The surface we are looking at is part helix, part loop, and rich in aromatic rings. It belongs to a thioredoxin-like fold domain-containing protein from Clostridium tyrobutyricum, and the binder covering it is a nanobody.

Here is the target: MSDNMKPVHMFVTSWCPYCKQALSWMKELRTEDPKYTDVDIKIIDEERQPEIAKKYDYYYVPTYFVGDTKIHEGVPTKEIVKKVFDDSLK

And here is the starting nanobody: QVQLVESGGGLVQAGGSLRLSCAASGSISSINFIGWYRQAPGKQRDFLAVIFGDGSLLYADSVKGRFTISRDNAKNTAYLQMNSLKVEDTAVYYCAAFDMRYPPKPYWGQGTQVTVSS

Predicted complex (target, then binder):
């Protein structure tokens, strides 16, 4: 049993439709499997919080980090969002 | 370059309907999807709806069930059907087009005013 959850950061912009799609899939996955409600994903809008965003090495949004590891950058899939949740729980 | 022109805005009473149009022109072969946004004075531009290149749809929770996005590919035009309008829907409405080969660069229209009176 893992009692450690790795922090998750998600970088977005307010206008990006792929970011909205990823957020929608996060909601779906939490509904489908309640264990994912325990995963806190810190959503950073790179335009609102550029000081935080500049500390991470990425170019495209949405981007997910689990701990210090970039899991995904760019056009998302539901499977990739599920992997982010699963990696956080390992 | 891609140009987007919104039309169909205006004054409507609460409970009424409007249909917005977004006509795309120019170098549109690389445009993958079109979305609708709105901005009330002093607020951030809010996402409303998008139709992706594969035809899938996404709506903001605040408009789901009231607004419908559609597309006519022959006319390179997207539409936003807005029903059951509320005073809080008052805003400038923008369409945006997105180039998959050129992220993260949206092409924005100039906007069309929608005013909902009680």
């Amino acid at each position: 049993m893992s009692d450690n959850m790795k922090p998750v950061h998600m970088f977005v912009t307010s206008w990006c439709p792929y970011c909205k799609q990823a957020l929608s899939w996060m909601k779906e996955l939490r509904t489908e499997d309640p264990k994912y409600t325990d995963v806190d994903i810190k959503i950073i809008d790179e335009e609102r919080q550029p000081e935080i965003a500049k500390k991470y090495d990425y170019y495209y949004v949405p981007t997910y980090f689990v701990g210090d590891t970039k899991i995904h950058e760019g056009v998302p899939t539901k499977e990739i969002v599920k992997k982010v949740f699963d990696d956080s729980l390992k | 370059q891609v140009q987007l022109v919104e039309s169909g805005g205006g004054l409507v009473q609460a409970g009424g309907s409007l249909r917005l149009s977004c006509a795309a022109s120019g170098s549109i072969s690389s445009i993958n999807f079109i979305g609708w946004y709105r901005q009330a004075p002093g607020k951030q531009r809010d996402f409303l709806a998008v139709i992706f290149g594969d035809g899938s749809l996404l709506y903001a929770d605040s408009v789901k069930g009231r607004f419908t996005i559609s597309r006519d590919n022959a006319k390179n035009t997207a539409y936003l059907q807005m029903n059951s309008l509320k005073v809080e829907d008052t805003a400038v409405y923008y369409c945006a087009a997105f180039d998959m080969r050129y992220p993260p660069k949206p092409y924005w229209g100039q906007g069309t005013q929608v005013t909902v009176s009680s």

Every structure and change in binding comes from a computational model, and none is measured. Numbering runs sequentially along each chain, with no antibody scheme.

The target offers P17, Y18, K20 and Q21 on a helix, and W15, E46, R48, Y59, Y60 and V75 in loops. At the outset, binder Y37, F98, P106 and W108 gather around target W15, while binder F33, V50 and F52 cover target P17. Each step edits the current lead, the best design so far.

We begin in CDR3 with P103S, and this mutant is predicted to bind more avidly than the starting design. The proline rests against target Y60, which the serine only grazes. Elsewhere, the backbone of binder M100 gains a hydrogen bond to that tyrosine, and binder F33 reaches target W15. Binder L58 trades target K20 and Q21 for P17, and binder D61 loses its salt bridge to target K27. Perhaps removing a rigid proline lets the loop settle. We carry P103S forward.

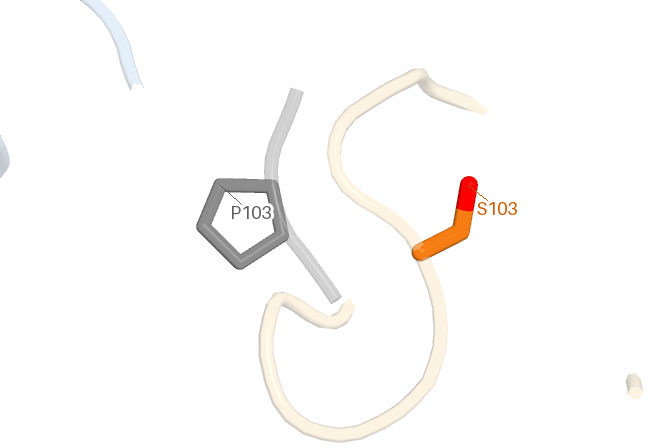
P103S appears with the old binder laid onto the new pose, the old side chain gray and the new orange; target residues, blue in close-ups, are too distant to be drawn here. Dashes in these pictures mark polar contacts in a single prediction; the text follows the consensus of the predictions, so the two can differ.

For K105E, also in CDR3, the predicted change in binding is a large decrease. Either side chain merely brushes target W15, and binder L58 slips off target P17, which hardly explains so much. The new negative charge may sit badly near target E46. We keep the lysine.

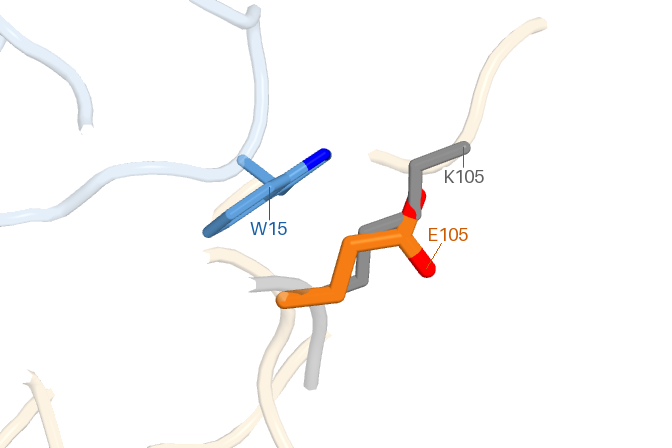
K105E is shown with target W15.

The F52M/M100L variant, edited in CDR2 and CDR3, is expected to lose affinity. Binder F52 lies across target P17, Y18 and Q21, whereas methionine misses Q21. Leucine at 100 still meets target Y60, but the backbone hydrogen bond is gone. Either loss could matter, and neither edit stays.

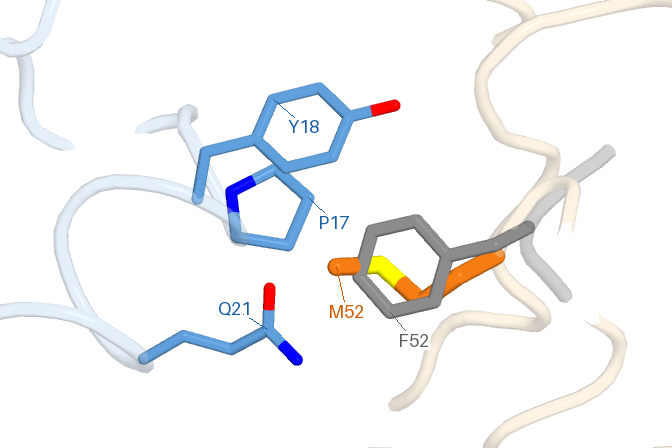
F52M is shown with target P17, Y18 and Q21.

In CDR1, the F33V mutant is predicted to bind less avidly than the current lead. Phenylalanine spans target W15, P17 and Y18, while valine reaches only P17. The pose shifts, and despite some new contacts, binder M100 lets go of target Y60. The broad ring probably helps seat the whole nanobody, and we retain it.

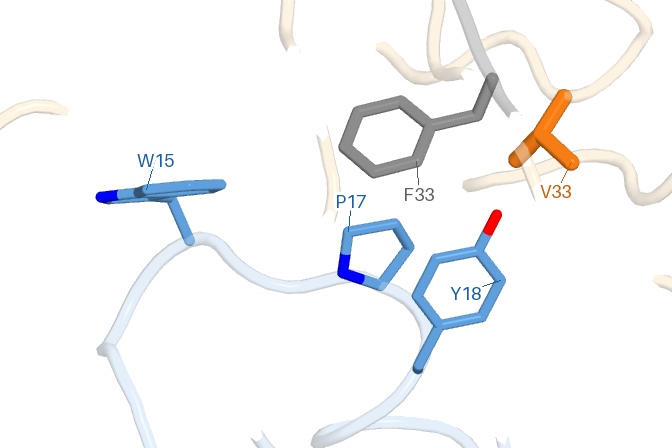
F33V is shown with target W15, P17 and Y18.

Back in CDR3, the computed change in binding for P104N is an increase. Like proline, asparagine nestles against target Y59 and Y60, but it adds a hydrogen bond to the Y59 backbone. An exposed loop backbone is a natural partner for an amide, which plausibly explains the gain. P104N joins the current lead.

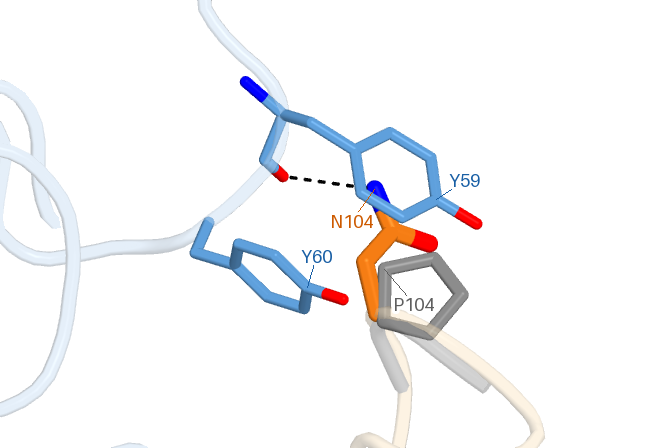
P104N is shown with target Y59 and Y60.

The N32L variant, in CDR1, is predicted to lose a great deal of affinity. Asparagine sits against target Y18, but leucine scarcely reaches it, and binder F98 loses that ring too. A compact polar side chain seems to fit this edge better than a branched, greasy one. N32 stays.

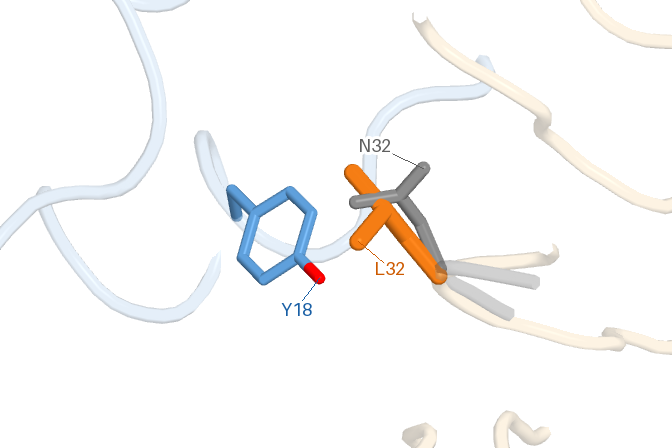
N32L is shown with target Y18.

The I31L/F98Y mutant is expected to bind more avidly than the current lead. Position 31, in CDR1, makes no lasting target contact either way. At 98, in CDR3, both rings lie against target W15 and Y18. Tyrosine adds a hydroxyl, but no new contact explains the gain, and we cannot credit either edit alone. Both go forward.

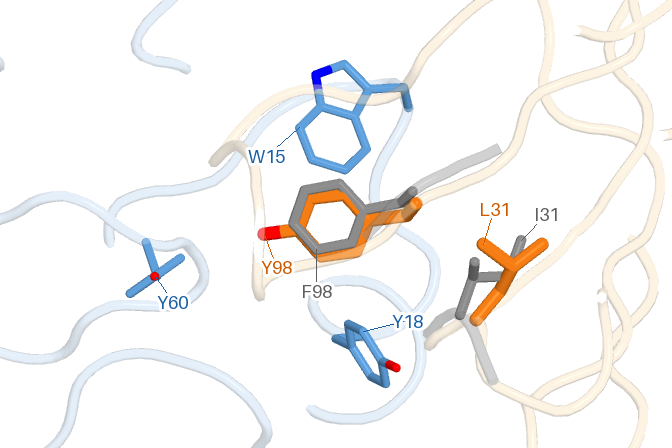
I31L/F98Y is shown with target W15, Y18 and Y60.

For V50M/F52H, both in CDR2, the modelled change in binding is a steep decrease. In the current lead, both positions cover target P17, with binder F52 extending to target Y18 and Q21. After the edits, the nanobody cannot be placed reliably. Methionine might crowd the site, or histidine might be too polar for it. We drop the pair.

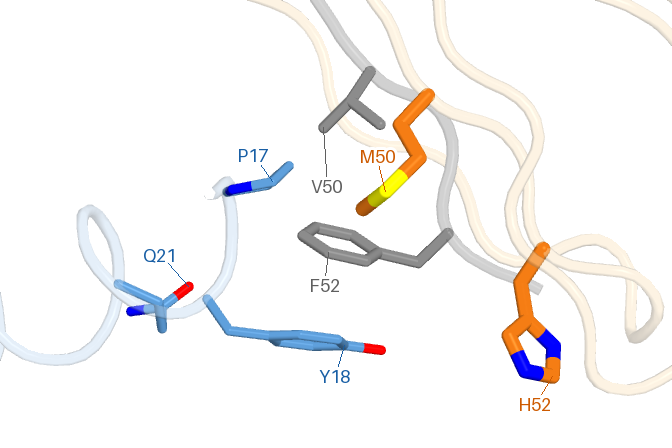
V50M/F52H is shown with target P17, Y18 and Q21.

The Y98W variant is predicted to lose affinity sharply. Tryptophan keeps target W15 but exchanges Y18 for P17. A salt bridge that the current lead has by now, from binder K105 to target E46, also disappears. The double ring may be too bulky to sit as tyrosine does, and Y98 remains.

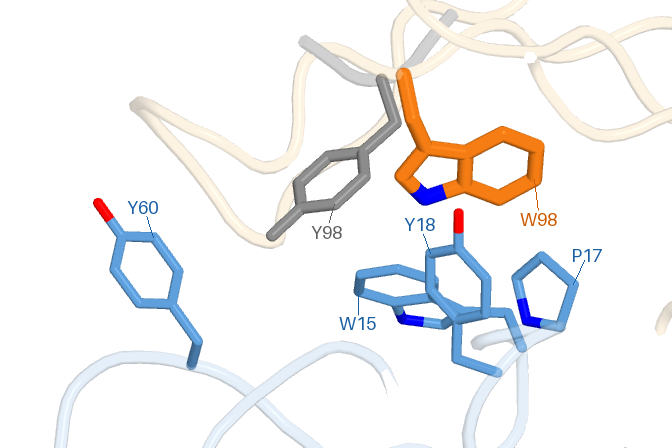
Y98W is shown with target W15, P17, Y18 and Y60.

At the same position, the Y98D mutant is expected to bind far less avidly than the current lead. Aspartate gives up target W15 and Y18, and binder N32, F33 and L58 each lose a contact. Binder R101 and Y102 pick up target V75 and Y60 respectively, without making up the difference. A short, charged group probably cannot replace a ring among aromatics, so we set it aside.

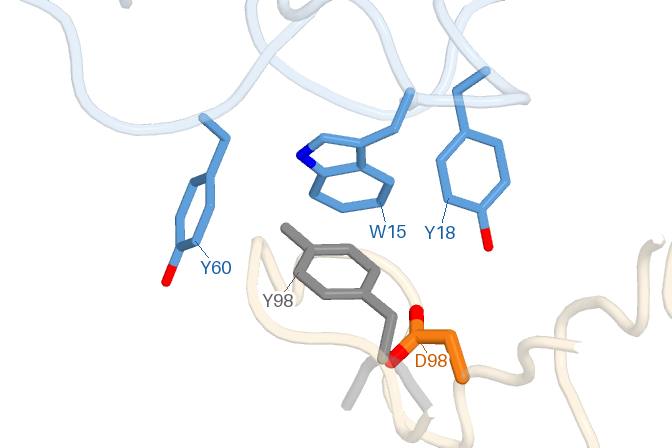
Y98D is shown with target W15, Y18 and Y60.

For L58G, in CDR2, the predicted change in binding is essentially none. Leucine leans on target P17 and K20, while glycine, with no side chain, holds on to neither. Apparently a contact can be present and contribute little. With no gain, the current lead keeps its leucine.

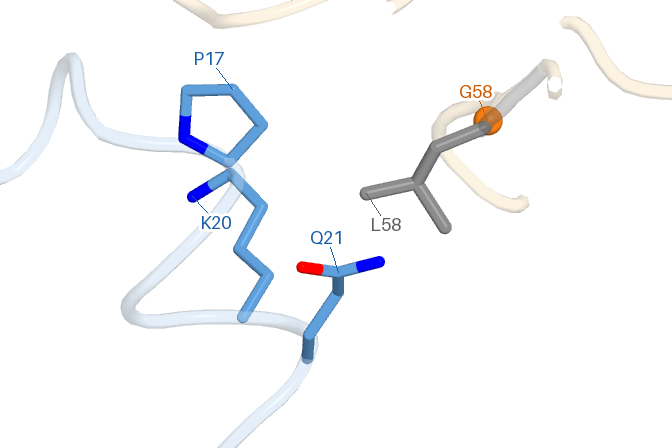
L58G is shown with target P17, K20 and Q21.

The N104G variant is computed to lose affinity. Glycine still hydrogen-bonds to target Y59, now through its own backbone, but the packing against target Y59 and Y60 goes, as does the bridge from binder K105 to target E46. The side chain seems to matter beyond one hydrogen bond, and glycine may also loosen the loop. We keep N104.

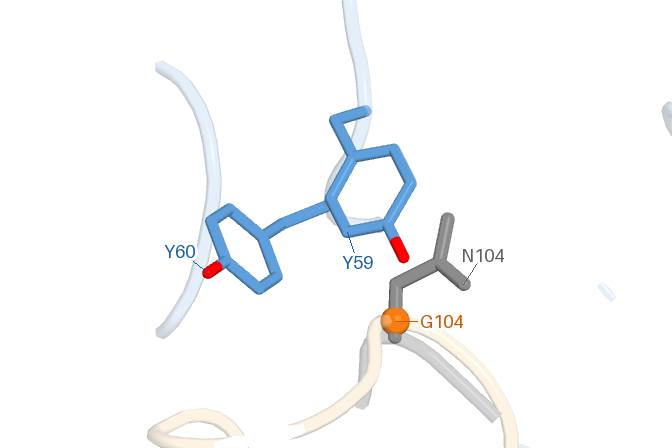
N104G is shown with target Y59 and Y60.

The Y98Q mutant is predicted to bind much less avidly than the current lead. Glutamine only skims target W15 and Y18, where tyrosine lies snugly. Binder M100 gains contact with target Y18, but the salt bridge to target E46 is lost. Glutamine is neutral, which suggests that losing the ring is costly even without adding a charge. Tyrosine stays.

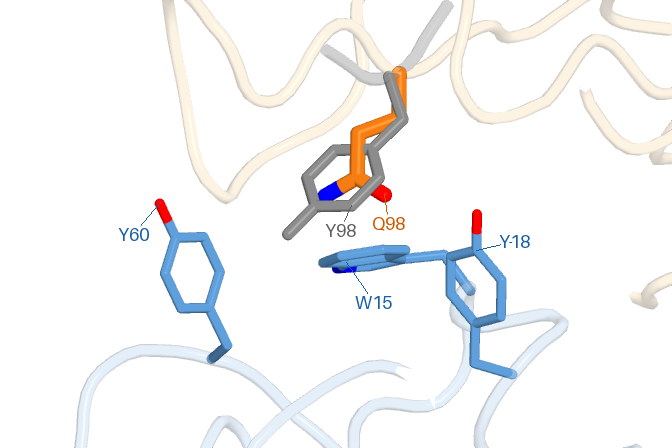
Y98Q is shown with target W15, Y18 and Y60.

For P106F, late in CDR3, the expected change in binding is a large decrease. Proline sits against target W15, and with phenylalanine there is no trustworthy pose to inspect. Proline often stacks well on tryptophan and also restrains the backbone, so both roles may be lost. We leave P106 in place.

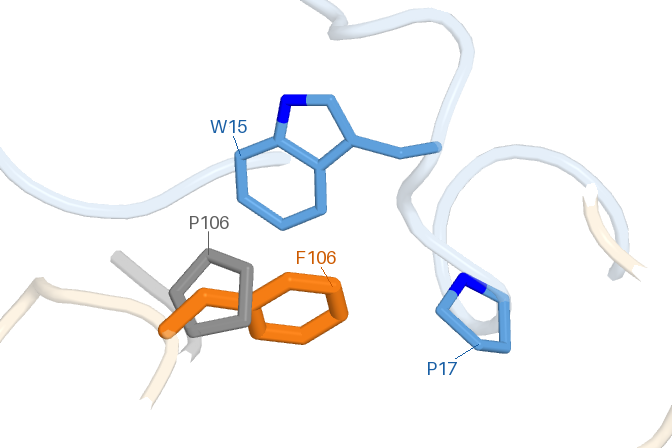
P106F is shown with target W15 and P17.

The Y98D/P106D variant is predicted to lose much of its affinity. Two rings that flank target W15 become carboxylates, and no dependable pose emerges. Burying those charges would probably be expensive, but Y98D fares badly alone, so we cannot judge P106D separately. Neither is kept.

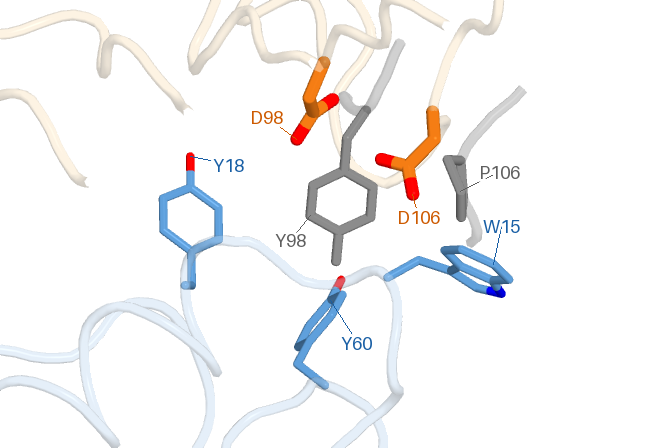
Y98D/P106D is shown with target W15, Y18 and Y60.

The N104E mutant is expected to bind far less avidly than the current lead. Glutamate still touches target Y60 but loses both the packing and the hydrogen bond at Y59. It is longer than asparagine, it is charged, and its side chain cannot donate a hydrogen bond; any of these may be responsible. We stay with asparagine.

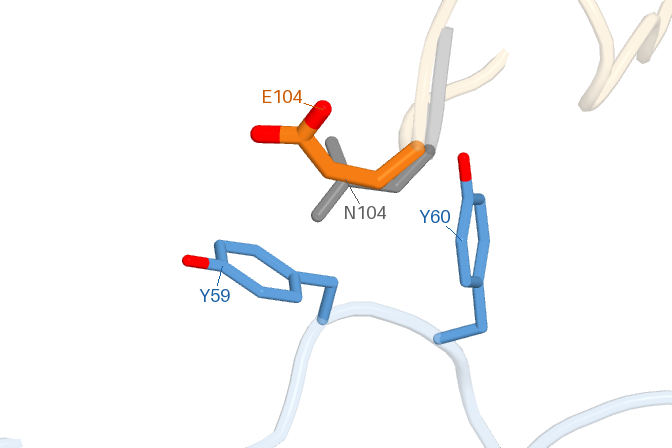
N104E is shown with target Y59 and Y60.

The best design overall is therefore I31L/F98Y/P103S/P104N, with a confidently modelled interface and far better predicted binding than the start.

Here is its sequence: QVQLVESGGGLVQAGGSLRLSCAASGSISSLNFIGWYRQAPGKQRDFLAVIFGDGSLLYADSVKGRFTISRDNAKNTAYLQMNSLKVEDTAVYYCAAYDMRYSNKPYWGQGTQVTVSS

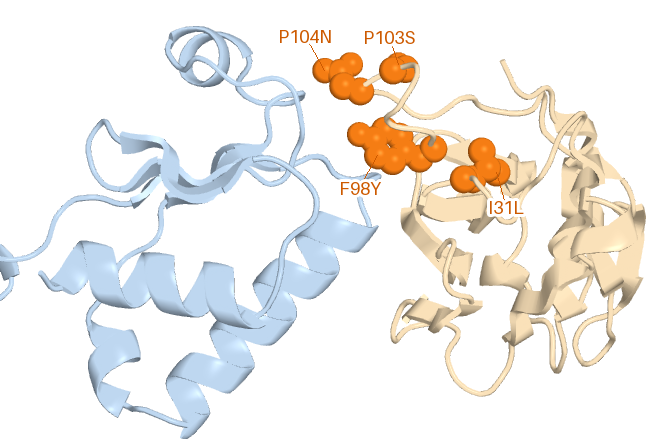
The whole final complex has the target in pale blue and the binder in pale orange, with side chains that differ from the start as orange spheres.

So what does this target want? The predictions favor well-fitted rings over target W15, P17 and Y18. On the binder, that means phenylalanine at 33, tyrosine or phenylalanine at 98, proline at 106 and asparagine alongside at 32. Binder V50 and F52 look worth keeping, though they are edited only in pairs, and framework Y37 and W108 contact target W15 but go untested.

Along target Y59 and Y60, the predictions favor binder serine over proline at 103, an asparagine at 104 that both packs and hydrogen-bonds, and a backbone hydrogen bond from M100. They also favor lysine at binder 105, facing target E46, while binder 58 tolerates losing its side chain. They argue against acids at binder 98, 104 and 105, leucine at 32, extra bulk at 98 or 106, and giving up the ring at 33 or 98.